The chemical problem at this site is to cover greasy side chains while also satisfying the polar groups around them. The target is a DUF86 domain-containing protein from Bacillota, and its largely helical surface places methionines, leucines and a phenylalanine beside aspartates, serines and histidines. All structures and binding outcomes here come from computation, and none has been measured.

Target sequence: MMEKTATILELIKKDCLDIQSLLTGLDKQEFLTCPSVNMAVTMSLFSIAELSKTLPAEFHTSFPDLPFKRIIKLHTAAHENKCLDLEEVWAVAACEINKILNVISYFASLPQQ

Starting minibinder, 75 residues: SRKEKRQLIKRIIEDLMKEFYREYFEILDSDDDDDEEDRIKKLRKIRKEFVKLARKLLKLLREEEEEEEEEEEEE

Predicted structure:
């Protein structure tokens, strides 16, 4: 139960760290004009979207400020409407991924549970 | 030339990413998978390929910048 949640969070953590590594040293305009980087970040957000759907509802209730709804919306738009908003990808990747990493660190630091 | 070789490699990487992107949604749309965990594994494998290719391109761009700096210093 909690072991499965911890496993899912470790996979999400890897995806977040890959995103931050890819963005190192880039500003928004460089990101938007570098297809290999912006698509790798996009695919990492898609992975986070799918993994977040497997987290228990109580996790989402406990941490409602995490950007999973935004990330899922990006994935759904690309899948169903063939519409990828790279400015939104940048905004989430550059400004919101750290929130996920902070919660994962907090969760890992709890002495029990 | 080295510059032409790098542009060819960049083009090849970008074309591979377009094909992987298409494959991602083919897997996502497939109803043949009875095991959601296995499906997620396949999707994440494609993600890993994207990250690997992006890092390769960034390394090539850094090498190009280093060569340009060396040429400027020799002048």

The binder lays two helices across the site. Substitutions are always in the binder, and each variant is built on and compared with the best design so far.

The first variant changes I to R at position 9 and R to L at position 47, and it ranks far worse. Position 9 makes no lasting contact either way. Binder R47 forms salt bridges with target D15 and D18 and a hydrogen bond to target S44, whereas leucine only rests against target M43 and S47. Leaving those acids without that positive charge is the likely cost.

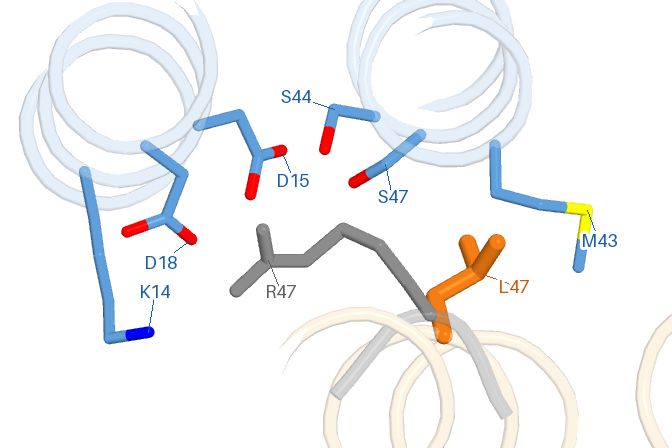
R to L at position 47 near target D15, D18, M43 and S44, with the old side chain gray, the new one orange and target residues blue. Only one of the repeated predictions is pictured each time, with dashes for its possible hydrogen bonds; the description keeps to bonds found in a majority of the models.

With Y to I at position 21 and F to M at position 50, the design is predicted to bind better. Both positions still touch target M39 and M43, position 50 still reaches target A40, and binder M17 and K18 now meet M39 too. Slimmer hydrophobic side chains may let the helices settle around the methionines, though neither substitution can be credited alone. Both carry forward in the new best design so far.

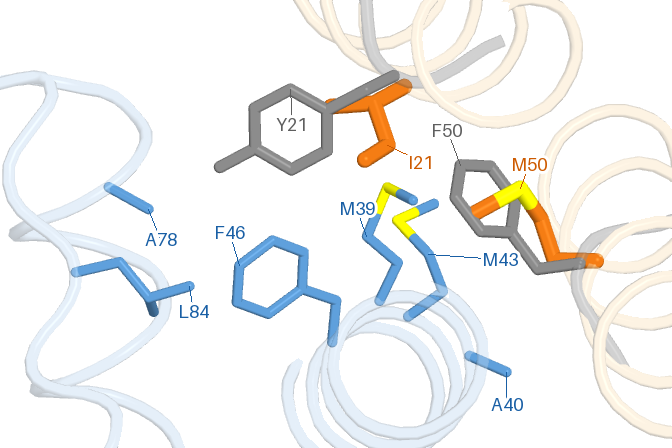
F to M at position 50 and Y to I at position 21, around target M39, A40 and M43.

Changing Y to H at position 24 and F to N at position 25 is expected to reduce affinity. Histidine stays against target M43 and F46 but loses tyrosine's hydrogen bond to target H75. Asparagine gives up phenylalanine's contacts with target F46, A78 and H79, probably being too short and polar to cover them.

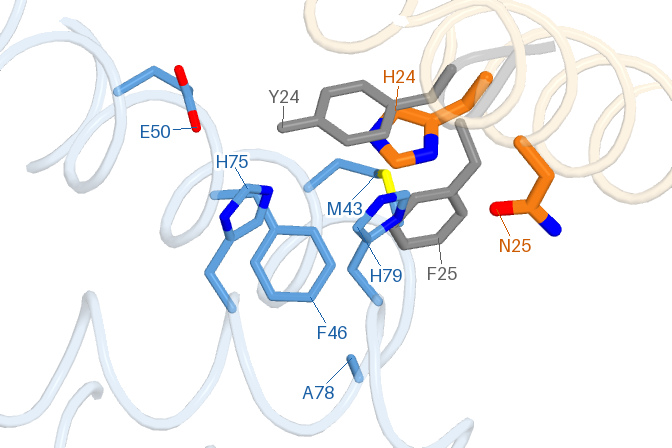
Y to H at position 24 and F to N at position 25, near target F46, H75, A78 and H79.

M to I at position 17 plus M to Y at position 50 sends computed binding sharply down. The flexible methionines lay against target S36, M39, A40 and M43. Branched isoleucine or bulky tyrosine might fit poorly there, but the variant has no reliable placement on the target to check this against.

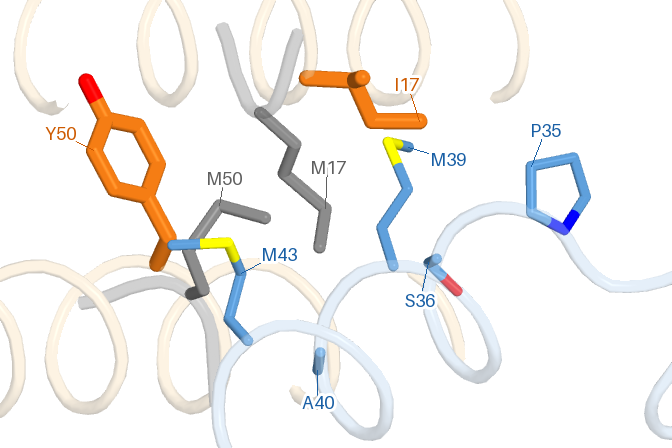
M to I at position 17 and M to Y at position 50, laid onto the earlier design's pose near target S36, M39 and M43.

Pairing R to L at position 47 with A to Y at position 54 ranks far worse. No dependable binding geometry emerges. Arginine's links to target D15 and D18 are again removed, while a large ring replaces the methyl group beside target S36. The repeated loss with leucine points toward position 47, though tyrosine may contribute.

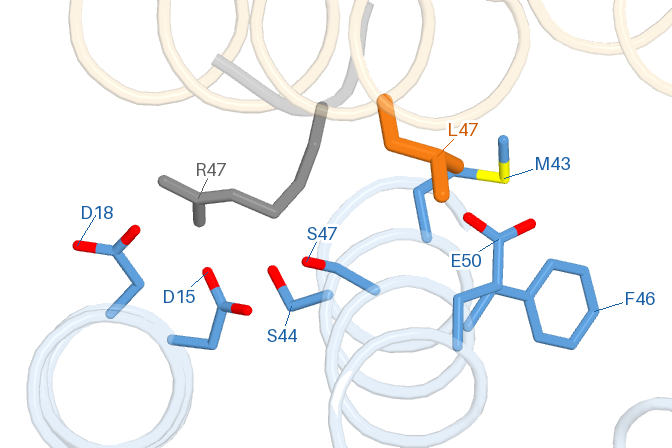
R to L at position 47, with target D15, D18, M43 and S44.

For I to V at position 21 and R to Y at position 55, predicted affinity is about unchanged. Valine keeps the contacts with target M39 and M43. Tyrosine trades the salt bridge to target D18 for a hydrogen bond, keeps one to target S21 and leans on target L22. Position 55 seems not to need a charge, but the best design so far stays as it is.

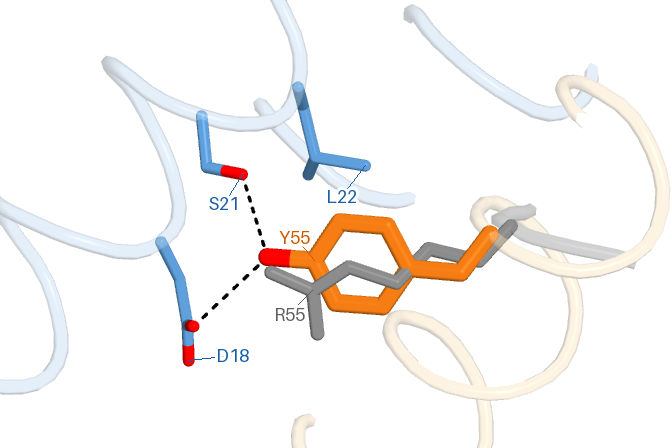
R to Y at position 55, beside target D18, S21 and L22.

Computed binding goes down with Y to L at position 24 and D to L at position 29. L24 still touches target M43 and F46, while L29 moves from target H79 to target K82. Neither side chain can hydrogen bond, so the loss of their bonds to target H75 and H79 is a plausible cause.

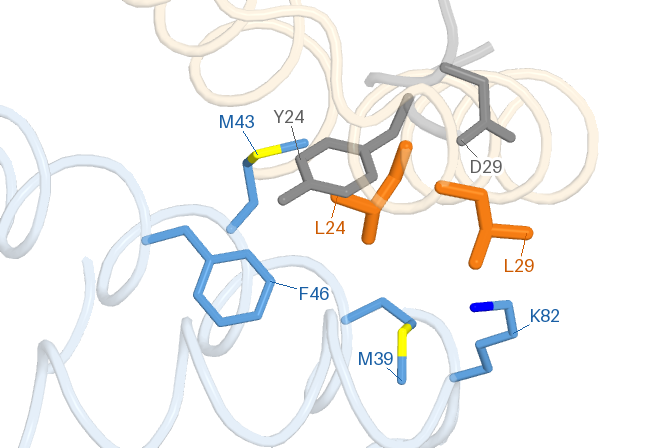
Y to L at position 24 and D to L at position 29, with the old binder laid onto the new pose near target M43, F46 and K82.

A variant with E to N at position 14 and R to K at position 44 is predicted to bind worse. N14 gains a hydrogen bond to target S36. Lysine, however, only grazes target L11 and loses arginine's salt bridge to target D15 and hydrogen bond to target S47. Positive charge alone apparently does not reproduce the reach of arginine's broad tip.

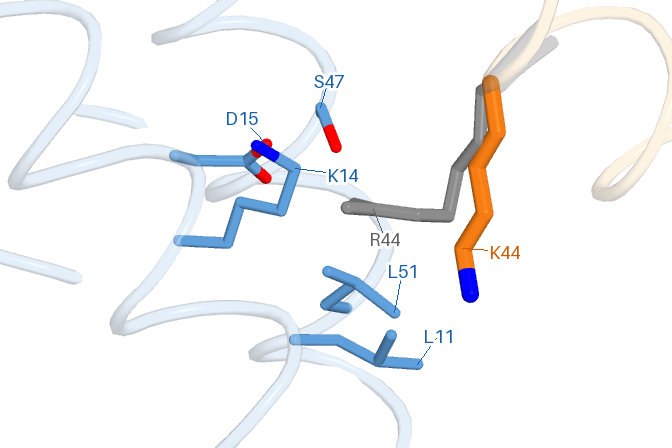
R to K at position 44, near target L11, D15 and S47.

D to N at position 29 with R to Y at position 44 ranks about level. Asparagine preserves the hydrogen bond to target H79. Tyrosine lies against target L11, D15 and L51 and hydrogen bonds to the backbone of L11, which may make up for the missing salt bridge. Neither is carried forward.

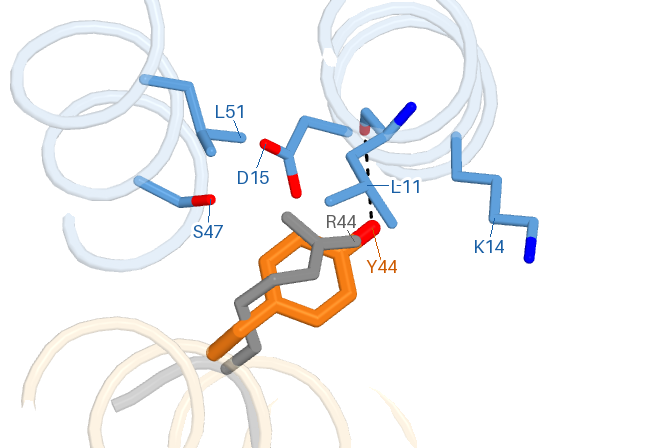
R to Y at position 44, among target L11, D15 and L51.

Substituting L to F at position 28 and R to Q at position 44 ranks worse. F28 adds target E50 to its contacts with target H75 and H79, but binder F25 loses target A78. Glutamine keeps the hydrogen bond to target S47 without reaching target L11 or D15. Its shorter reach could be responsible, as could crowding by the new ring.

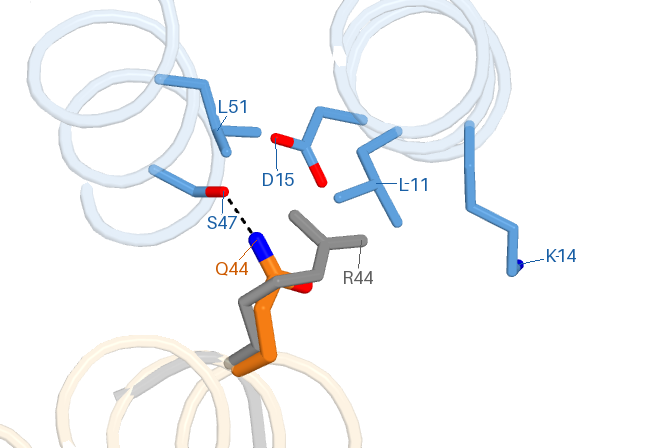
R to Q at position 44, near target L11, D15 and S47.

I to K at position 21 and R to N at position 55 leave computed binding roughly where it was. Lysine touches target M39 but not M43. Asparagine drops the bonds to target D18 and S21 and just brushes target L22. Both positions look tolerant, though the substitutions are not kept.

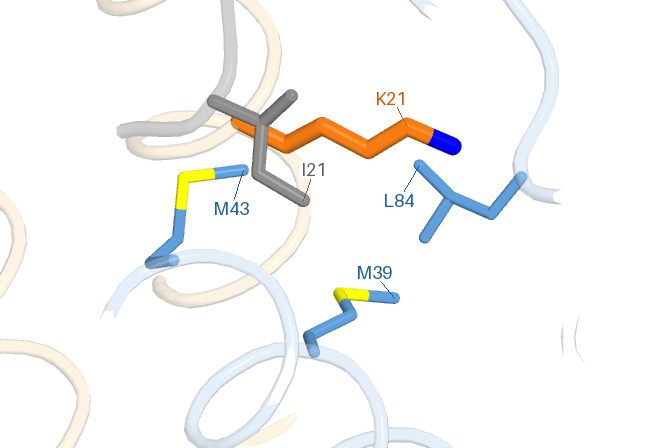
I to K at position 21, near target M39 and M43.

Y to M at position 24 together with V to N at position 51 is expected to reduce affinity greatly. Methionine retains target M43 and F46 but not H75. N51 leaves target L22 and hydrogen bonds to target S44, while binder R47 loses its own bond to that serine. A polar residue here may both uncover the leucine and compete with the arginine.

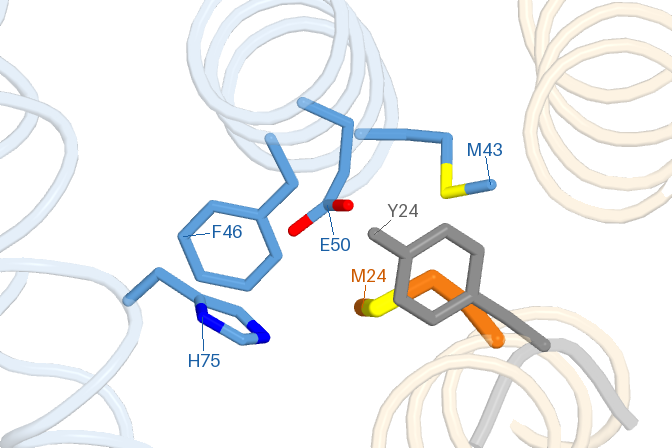
Y to M at position 24, near target M43, F46 and H75.

The design ranks far worse with Y to Q at position 24 and V to E at position 51. The binder adopts a different pose in which neither residue holds a contact. In the earlier pose, glutamate would sit beside target D18, so charge repulsion is a reasonable suspect.

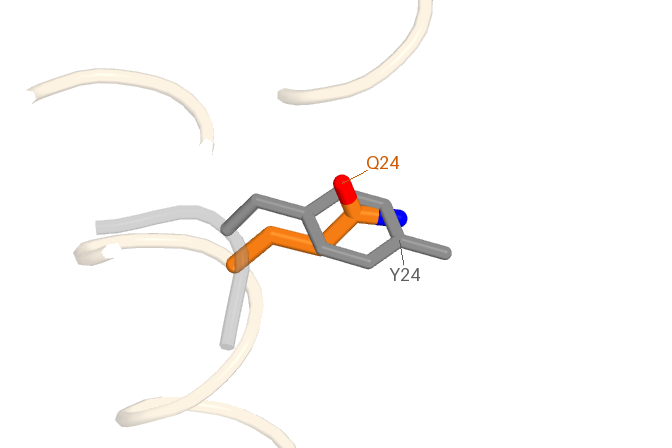
Y to Q at position 24, with the old binder laid onto the new pose and no target residue close enough to draw.

Computed binding falls steeply for D to N at position 29 plus M to E at position 50. The complex is too uncertain to read contacts from. Since N29 was tolerated earlier, suspicion falls on binder E50, which would put a charge against hydrophobic target M39, A40 and M43.

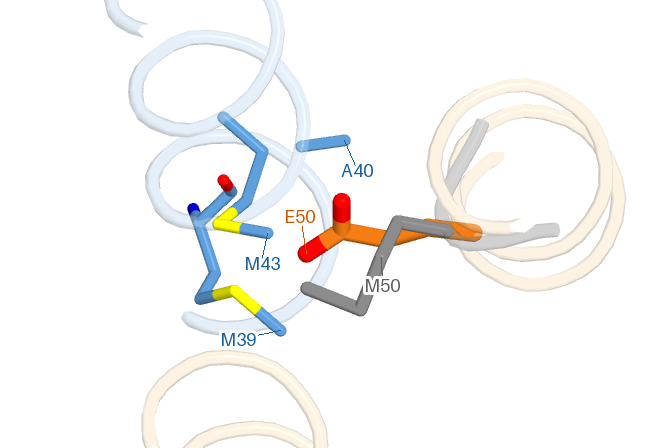
M to E at position 50, with target M39, A40 and M43.

With I to E at position 21 and Y to A at position 24, the ranking hardly moves. Glutamate keeps target M39 and alanine keeps target M43. Binder F25 now reaches M43, and binder L28 meets target F46 and makes a backbone hydrogen bond to target H79. Neighbors may be filling the vacated space. Neither substitution is kept, but the tyrosine appears dispensable in this setting, so the earlier losses cannot simply be blamed on its missing bond to target H75.

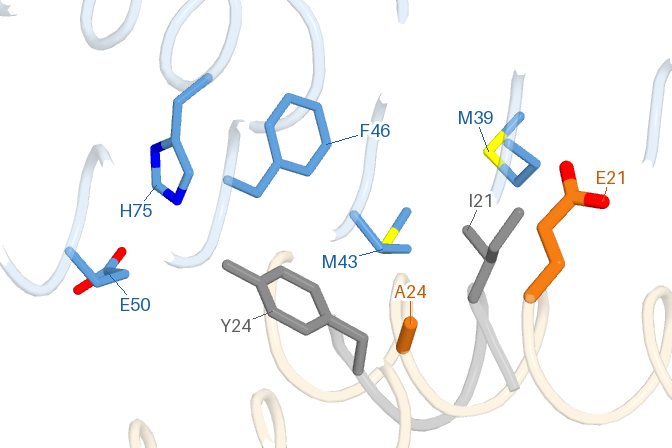
Y to A at position 24 and I to E at position 21, near target M39, M43 and F46.

A variant carrying R to F at position 44 and L to E at position 58 is predicted to bind much worse. Phenylalanine touches target L11 but lacks the polar group that arginine and tyrosine both use. Glutamate loses leucine's contact with target V37. Either change could account for the drop.

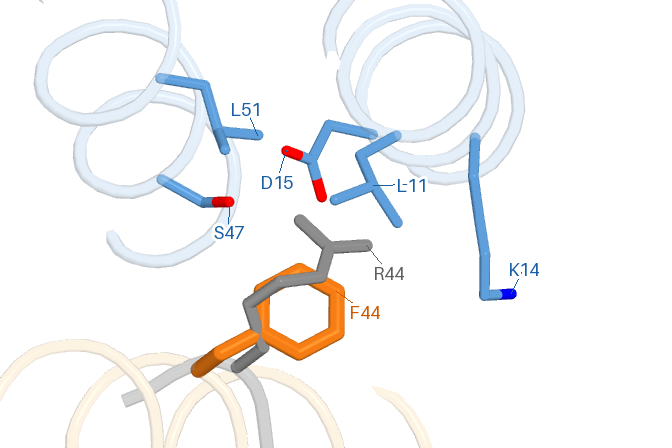
R to F at position 44, near target L11, D15 and S47.

M to Q at position 17 with L to A at position 57 is expected to enhance affinity. Glutamine keeps methionine's contacts with target S36 and M39 and adds hydrogen bonds to the side chain and backbone of S36. Alanine largely withdraws from that serine, while binder L58 gains target L22 and L26. A polar partner for S36 and closer packing nearby may both help. The pair carries forward in the new best design so far.

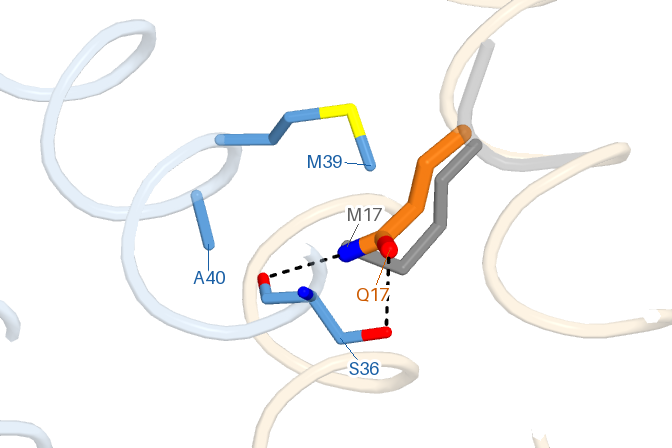
M to Q at position 17, beside target S36, M39 and A40.

D to K at position 31 and K to A at position 48 make no appreciable difference to computed binding. Neither position has a stable target contact before or after, which fits the result, and neither substitution is kept.

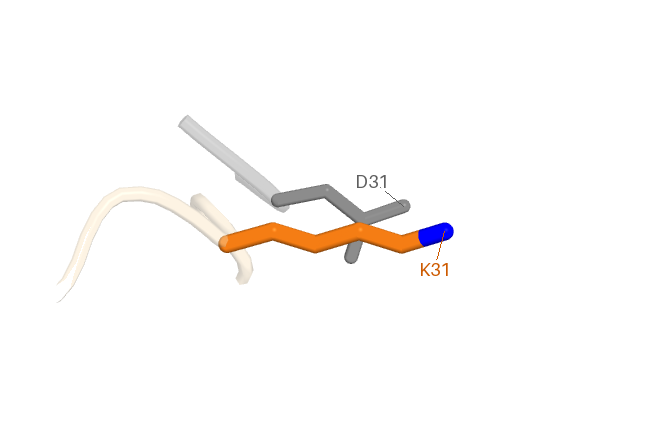
D to K at position 31, with no target residue close enough to draw.

The best design overall combines M to Q at position 17, Y to I at position 21, F to M at position 50 and L to A at position 57. It ranks better than the start, and its interface is predicted with confidence.

Final sequence: SRKEKRQLIKRIIEDLQKEFIREYFEILDSDDDDDEEDRIKKLRKIRKEMVKLARKALKLLREEEEEEEEEEEEE

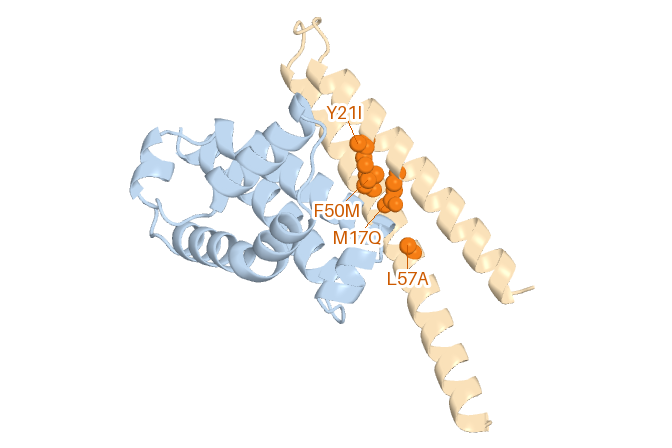
The whole final complex, with the target pale blue, the binder pale orange and side chains that differ from the start as orange spheres.

The predictions favor a binder with arginine at position 47 to engage target D15 and D18, and a flexible hydrophobic residue such as methionine at position 50 over target M39, A40 and M43. Position 44 does best with a long side chain that reaches target L11 and D15 and can hydrogen bond, either arginine or tyrosine. Glutamine at position 17, with alanine at 57, suits target S36.

Around that center, the predictions favor hydrophobic residues at 51 and 58 against target L22, L26 and V37, phenylalanine at 25 near target A78 and H79, and aspartate or asparagine at 29 to bond with H79. Tyrosine is a sound default at 24, although alanine is tolerated alongside E21, and positions 21 and 55 accept varied chemistry. They disfavor leucine at 47, tyrosine or glutamate at 50, and polar or acidic replacements at 25, 51 and 58. Because every substitution comes in a pair, these preferences for single positions remain inferences.